Changing a nanobody's loops against a Flavobacterium competence protein

The most distinctive residue at this site is a tryptophan, set among phenylalanines on a helical face of a competence protein from Flavobacterium. Basic side chains flank this greasy patch, with a strand and a short loop nearby. The binder was a 126-residue nanobody, numbered sequentially here rather than by an antibody scheme. All structures and binding effects below were computed, and only experiments could confirm them.

Target: MRVEATPNGKAICPGCTQQVVAKCGSKRIHHWAHQSNKNCDKWWEAETEWHRNWKKEFPLNWQEIIMRDEITGELHIADVRTDNNIIIEFQHSHIDTKEQASRESFYTNLIWVVDGTRLKNDFKRFQKGKYYFSSLMPQVFRTSFSYEIFPSNWIYRPVAVIFDFGRIETPKKSRHTKLYCLFPQRLNNEFIVAEISREAFIVSITKGNWLQRFENFINKIKAIEIAEREAFAALELIASRNNR

Starting nanobody: QVQLVESGGGLVQAGGSLRLSCAVSGRTLSDLAMGWFRQAPGKEREFVAGIIYGDDTTYVADSAKGRFTISRDNAKNSVYLQMDSLKPEDTALYYCAAAFAGFDFDSRRAEDYDYWGQGTQVTVSS

Modelled complex:
Amino acid sequence: MRVEATPNGKAICPGCTQQVVAKCGSKRIHHWAHQSNKNCDKWWEAETEWHRNWKKEFPLNWQEIIMRDEITGELHIADVRTDNNIIIEFQHSHIDTKEQASRESFYTNLIWVVDGTRLKNDFKRFQKGKYYFSSLMPQVFRTSFSYEIFPSNWIYRPVAVIFDFGRIETPKKSRHTKLYCLFPQRLNNEFIVAEISREAFIVSITKGNWLQRFENFINKIKAIEIAEREAFAALELIASRNNR
Amino acid sequence: QVQLVESGGGLVQAGGSLRLSCAVSGRTLSDLAMGWFRQAPGKEREFVAGIIYGDDTTYVADSAKGRFTISRDNAKNSVYLQMDSLKPEDTALYYCAAAFAGFDFDSRRAEDYDYWGQGTQVTVSS
């Protein structure tokens, strides 16, 4: 059973069975922390309210799943693993690109869900940066300037990165928050970003059709890319003839 | 959980008009794509009209184009199908459907909708 952290609260880590203690303070949100990490997941971070709120959107038997790296013998705790082996990692704190790559290599079907409000200016940059979106299709945008919109360590990942900006907005029900999915597939060197509702994401994952929808969308983008390259090549041929 | 309740069906003479309503509960319309489908006896369910959230882009099946209009009222959390110039072949059970909008959604595909109403009967007499 999951419990919210309270002062002097104690619980057991499901991965290493070590005791975890509540961290509660006037400037920090309440969370659980290990007393020691040395015999547990190297990638483990303290649970926050943001993490708990996300995980509880999914069935308990999908939460905090222990996975062993058969090559290194290391144990890792996935935040969510679905029945069809999608891994969802909810990232609140800073993570460097080496650690990102390690998780992306280990987990087969990883989706990142990122707290886009980690730094106070991240939401402000996002709001201003939306100016760089060009519409491709309803709720889908393209841009050459993702580095003006999103934190730079997230824009070149080989998997989907879903940004959650809802924590900064005035209090709203979390189910109405829009998410922004940055796709690994580019379109003629431009980034592709989709606006999705929080509930659409949760329903698609829970219903089990996320991977099929994701693949269908990537194939549509690839088809558009081919068509654009063919049109550009035709225009270059015309321009070359005219310059003779 | 999203719940959909259709109303406004009934018997009407050919050339007449009806307005179907779909009351949505459990979520606001701003989070949903909405569609109307119909099924005549012995036929498969077919798309009639759809509206996606955001810019209120609408789609209407060729058989209904120029005669049917889909609209929404966010204040009443309801979607409407205005049916004009009704024909006997419009006789069917009409269903309201909803989906949360995502990046791979086709308003004309019934399998893309997650929630369905029980339907309201429209009968057009000659």

In the starting model, the binder's CDR3 placed Phe103 against the target's Trp210 and its neighbors, with Phe100 and Asp104 also making contact. CDR1 lay near the target's His176 and Glu199, and CDR2 near its Gln139.

The first mutant was S30E, at a CDR1 serine that had no consistent contact with the target. Taken on its own, S30E appeared neutral for predicted binding. The glutamate found no lasting partner either, and although binder Asp104 lost its salt bridge to target Lys220, the starting design stayed in place.

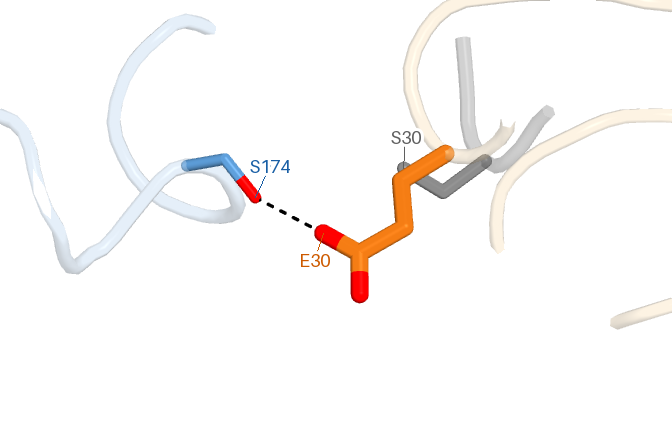
S30E near target Ser174, with the old side chain in gray, the new one in orange and target residues in blue. Dashes in these pictures mark polar contacts in a single prediction; the text follows the consensus of the predictions, so the two can differ.

F100A cut back a CDR3 ring that rested on the target's Glu199, Ala200 and Val203. The predicted interaction lost strength against the starting design. The mutant could not be placed reliably on the target, which suggested that a methyl group was too little to support this part of the loop.

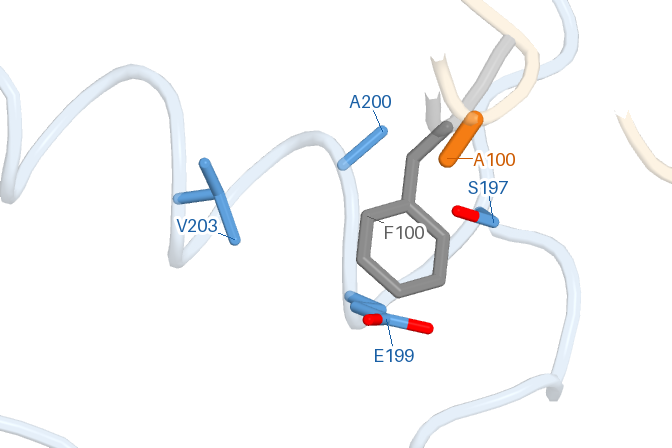
F100A with target Ser197, Glu199, Ala200 and Val203.

G102K added a long, charged side chain to CDR3, where glycine had only grazed target Ile196. It was predicted to be a large improvement and became the best design so far. The lysine itself only brushed the target's Gln139, Glu195, Ile196 and Arg213. Next door, however, binder Ala101 now leaned on Ile196 and formed a backbone-to-backbone hydrogen bond with target Ser197, while salt bridges to target Lys207 and Lys220 disappeared. Replacing a flexible glycine may have settled the loop against the strand, so the benefit need not have come from the charge.

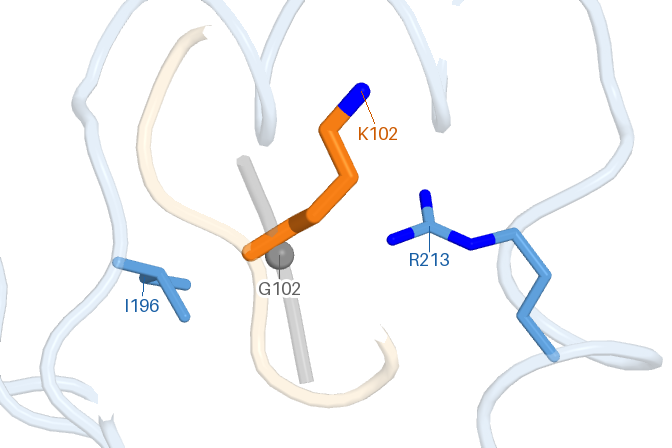
G102K with target Ile196 and Arg213.

Y53M replaced a CDR2 tyrosine that lay against target Gln139. Once it was introduced, the nanobody became a weaker binder in the model. Methionine still reached Gln139, and binder Ile52 gained contact with target Pro138, so the contacts did not explain the loss.

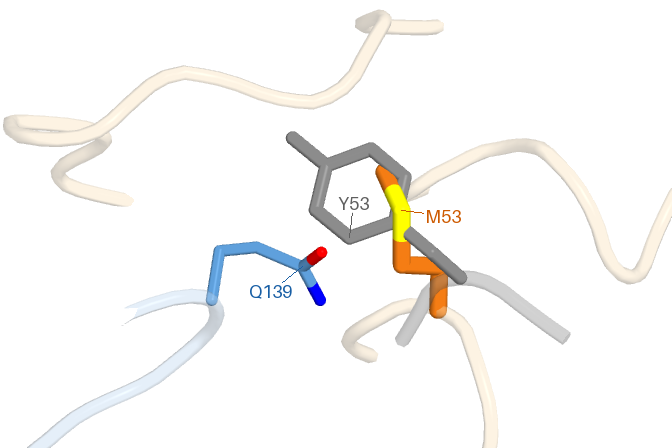
Y53M with target Gln139.

R27I/D31E/Y59F changed CDR1 and CDR2 together. Arg27 had formed a salt bridge with target Glu199, while Asp31 and Tyr59 had lightly touched target Lys178 and Pro138, respectively. Against the best design so far, this mutant lost on predicted affinity. Ile27 and Glu31 both settled against target His176, and Phe59 made no stable contact. Giving up the salt bridge was a plausible cost, though no change was tested separately.

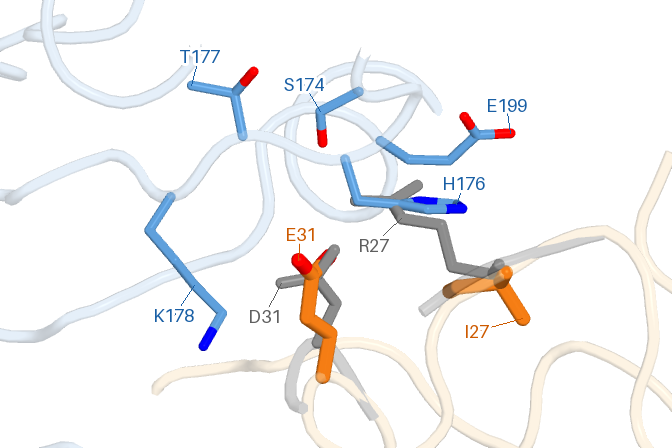
R27I and D31E with target Ser174, His176, Thr177, Lys178 and Glu199.

R27H/Y53K/D104V altered all three loops. Arg27 had paired with target Glu199, Tyr53 had rested on Gln139, and Asp104 had both lain against Arg213 and formed a salt bridge with it. Taken together, the changes appeared to strongly disfavor binding in the prediction, and no trustworthy bound arrangement emerged. Removing charge pairs while adding a lysine near an already basic surface may have been too much, but the blame could not be divided.

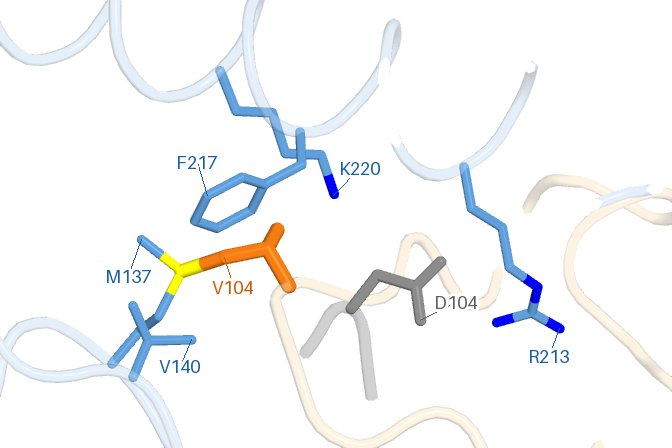
D104V with target Met137, Val140, Arg213, Phe217 and Lys220.

S30D put a short acid at the CDR1 serine, which still had no regular partner. The modelled interaction kept about the strength of the best design so far, and the change was not kept. Asp30 just reached target Lys178 and binder Asp31 gained a hydrogen bond to Thr177, both apparently too peripheral to matter.

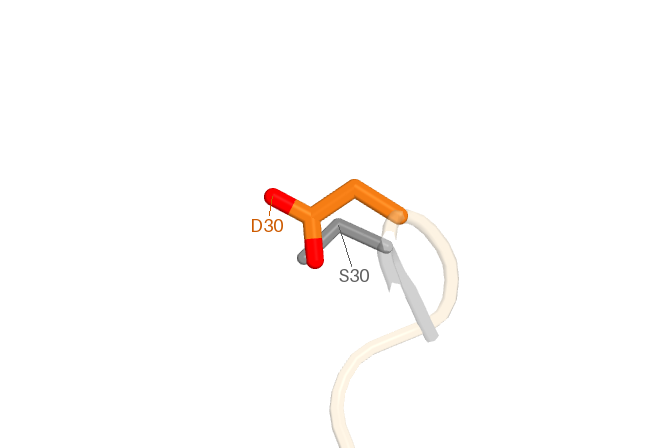
S30D, with no target residue close enough to be drawn.

F100A was then tried on the G102K background, where the ring lay against target Ser197 and Glu199. The prediction marked it as a likely setback. Alanine only skimmed Ser197 and Ala200, and a new hydrogen bond from binder Tyr115 to Glu199 evidently did not make up for the missing bulk.

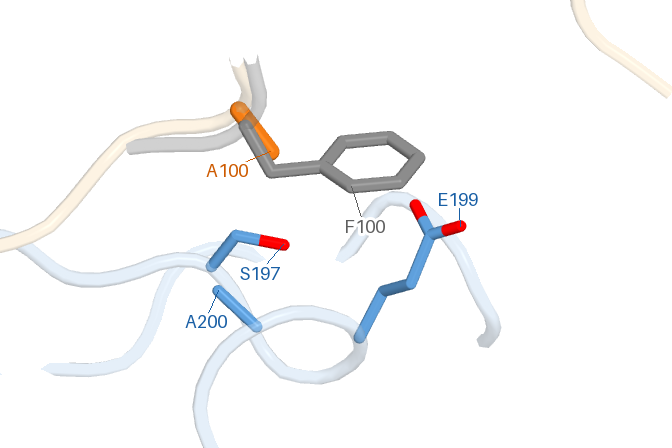
F100A with target Ser197, Glu199 and Ala200.

F100G removed that same side chain from Ser197 and Glu199 altogether. With it in place, the nanobody was again expected to bind more weakly. Glycine kept only a faint contact with Ser197, and the Tyr115 hydrogen bond reappeared. Lost packing was the likely cause, perhaps compounded by a floppier backbone.

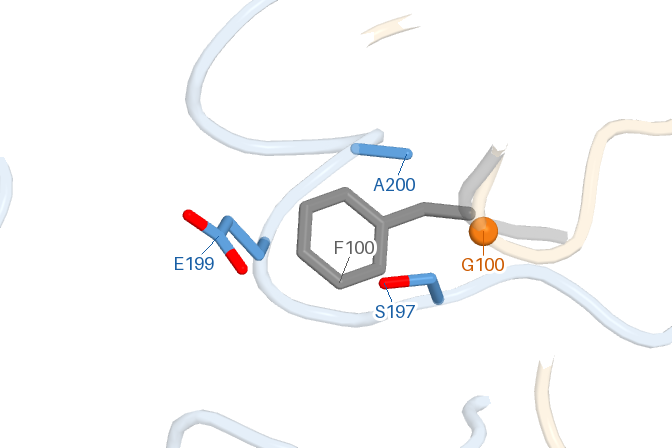
F100G with target Ser197, Glu199 and Ala200.

F100L swapped the ring lying on Ser197 and Glu199 for a branched aliphatic group. This mutant won on predicted affinity and was carried forward alongside G102K. Leucine nestled against target Glu199 and Ala200, binder Ala101 reached Lys178, and Arg27 hydrogen-bonded to the backbone of target Arg175. The Tyr115 bond formed too, but the alanine and glycine mutants had shown that it was not enough. Position 100 seemed to need hydrophobic bulk, with leucine fitting better than a flat ring.

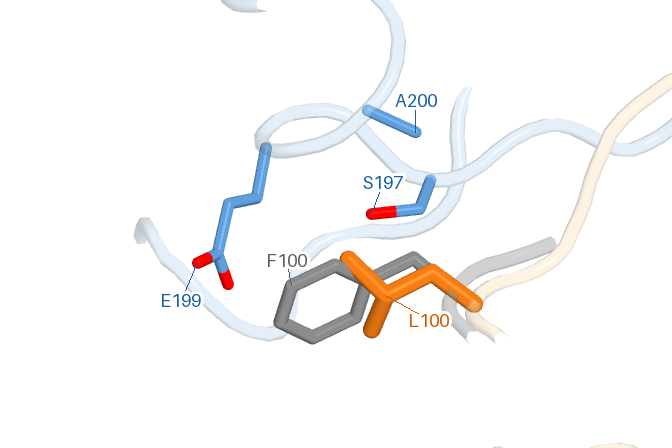
F100L with target Ser197, Glu199 and Ala200.

I52V/D55S/F103H combined changes in CDR2 and CDR3. Ile52 had grazed target Pro138 and Gln139, Asp55 had no firm contact, and Phe103 had sat among the target's Phe183, Ile196, Trp210, Arg213, Phe214 and Phe217. Against the best design so far, the mutant lost heavily on computed affinity. Its position on the target was too uncertain to read contacts from. A polar histidine in that oily pocket was the obvious suspect, although it was never tested alone.

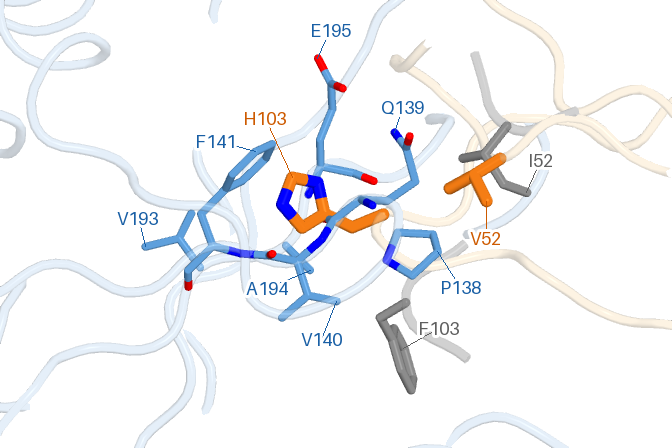
F103H and I52V overlaid on the earlier design's pose, with target residues including Pro138, Gln139, Val140, Phe141 and Ala194.

F103M offered a flexible, nonpolar side chain in place of the ring in the Trp210 pocket. On its own, it appeared to leave predicted binding about the same, so phenylalanine stayed. Methionine kept the aromatic neighbors, let go of Ile196 and gained a backbone hydrogen bond to Arg213, while binder Asp104 traded its salt bridge with Arg213 for a backbone hydrogen bond. The pocket apparently accepted a large hydrophobic group without requiring a ring.

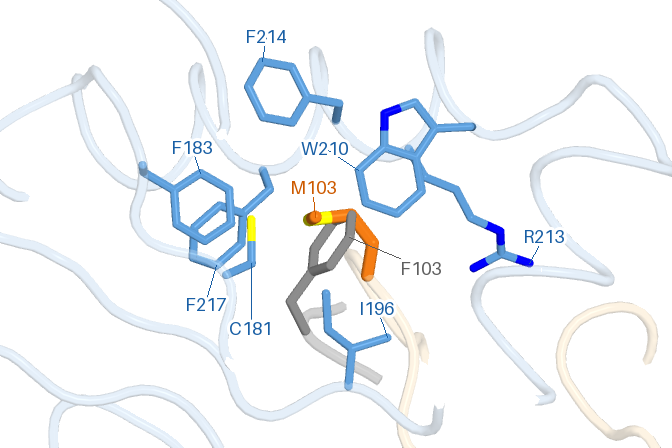
F103M with target Cys181, Phe183, Ile196, Trp210, Arg213, Phe214 and Phe217.

S30D was revisited on the F100L/G102K background, where the serine just reached target Lys178. The computed interaction held roughly the same strength, and the change was again left out. Aspartate made the same marginal contact, probably too loose for the opposite charges to pay off.

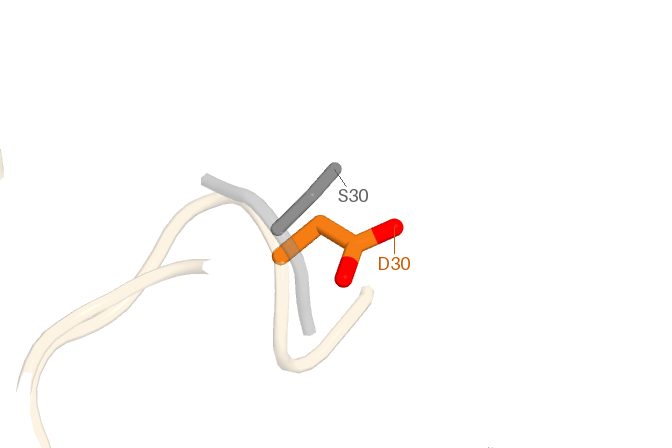
S30D, with no target residue near enough to show.

D104G removed the CDR3 side chain that lay along target Arg213 and paired with its charge. By the prediction, this was likely a step backward. Glycine only brushed Arg213 and Phe217, although binder Asp112 took up a salt bridge with Arg213. Since F103M had shed the original salt bridge at no net cost, lost packing or added flexibility may have mattered as much as charge.

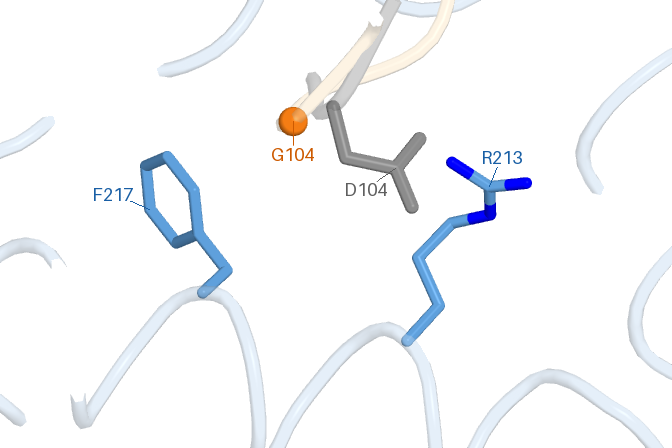
D104G with target Arg213 and Phe217.

I52S/Y53V/F103M shrank the CDR2 residues at target Pro138 and Gln139, where Ile52 had made light contact and Tyr53 had leaned on the glutamine, and also replaced the ring in the Trp210 pocket. Once these changes were introduced, the nanobody became a tighter predicted binder, and all were kept. Ser52 and Asp55 now rested on Pro138, Val53 stayed on Gln139, and binder Lys102 gained a backbone hydrogen bond to Gln139. Met103 sat much as it had when tested alone. Because that test had been neutral, the gain probably involved the CDR2 changes, perhaps by letting the target loop come closer, though their separate roles were unresolved.

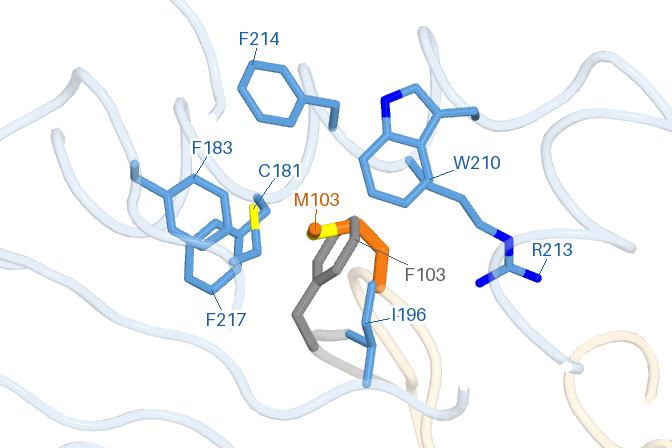
F103M with the surrounding target residues, including Phe183, Trp210, Arg213, Phe214 and Phe217.

S52D put a charge on the small CDR2 residue resting against target Pro138. Taken alone, it appeared to disfavor binding in the model. Aspartate still touched the proline, but binder Ala101 and Lys102 both lost their contacts with Gln139. A carboxylate beside a nonpolar ring is costly to strip of water and may have nudged the loops apart.

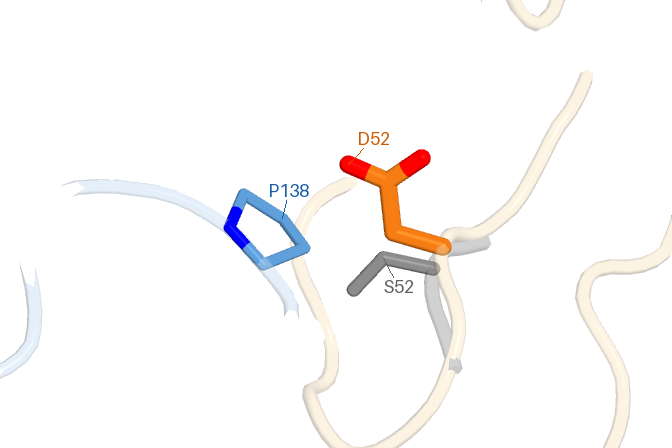
S52D with target Pro138.

The best design overall was I52S/Y53V/F100L/G102K/F103M, which had a confidently modelled interface and was predicted to bind far better than the start.

Final nanobody: QVQLVESGGGLVQAGGSLRLSCAVSGRTLSDLAMGWFRQAPGKEREFVAGISVGDDTTYVADSAKGRFTISRDNAKNSVYLQMDSLKPEDTALYYCAAALAKMDFDSRRAEDYDYWGQGTQVTVSS

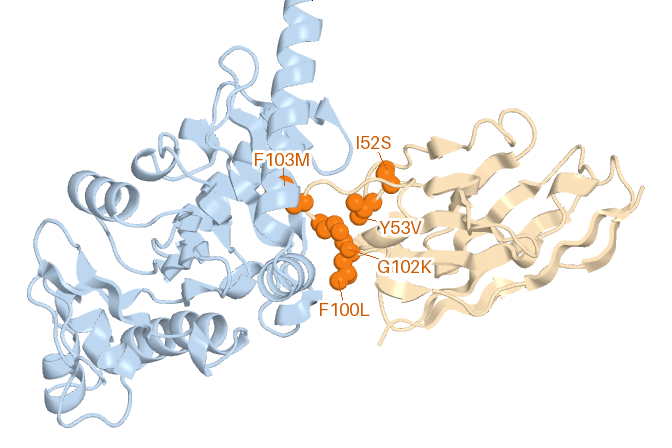
The whole final complex, with the target in pale blue, the binder in pale orange and side chains that differ from the start as orange spheres.

For this target, the predictions favor an interface carried by CDR3. They favor a large nonpolar side chain at binder position 103, phenylalanine or methionine, for the pocket around target Trp210, and leucine at 100 against Glu199. Lysine is strongly preferred to glycine at 102, possibly because it helps the Ala101 backbone pair with target Ser197. Aspartate is worth keeping at 104, beside target Arg213 and Lys220. In CDR2, the compact pair Ser52 and Val53, tested only with Met103, suits target Pro138 and Gln139. In CDR1, Arg27 offers a salt bridge to Glu199, while acids at 30 add nothing. The predictions argue against tiny residues at 100, glycine at 104, methionine at 53 and aspartate at 52, and, on the weaker evidence of combined changes, against losing Arg27 or putting histidine in the hydrophobic pocket.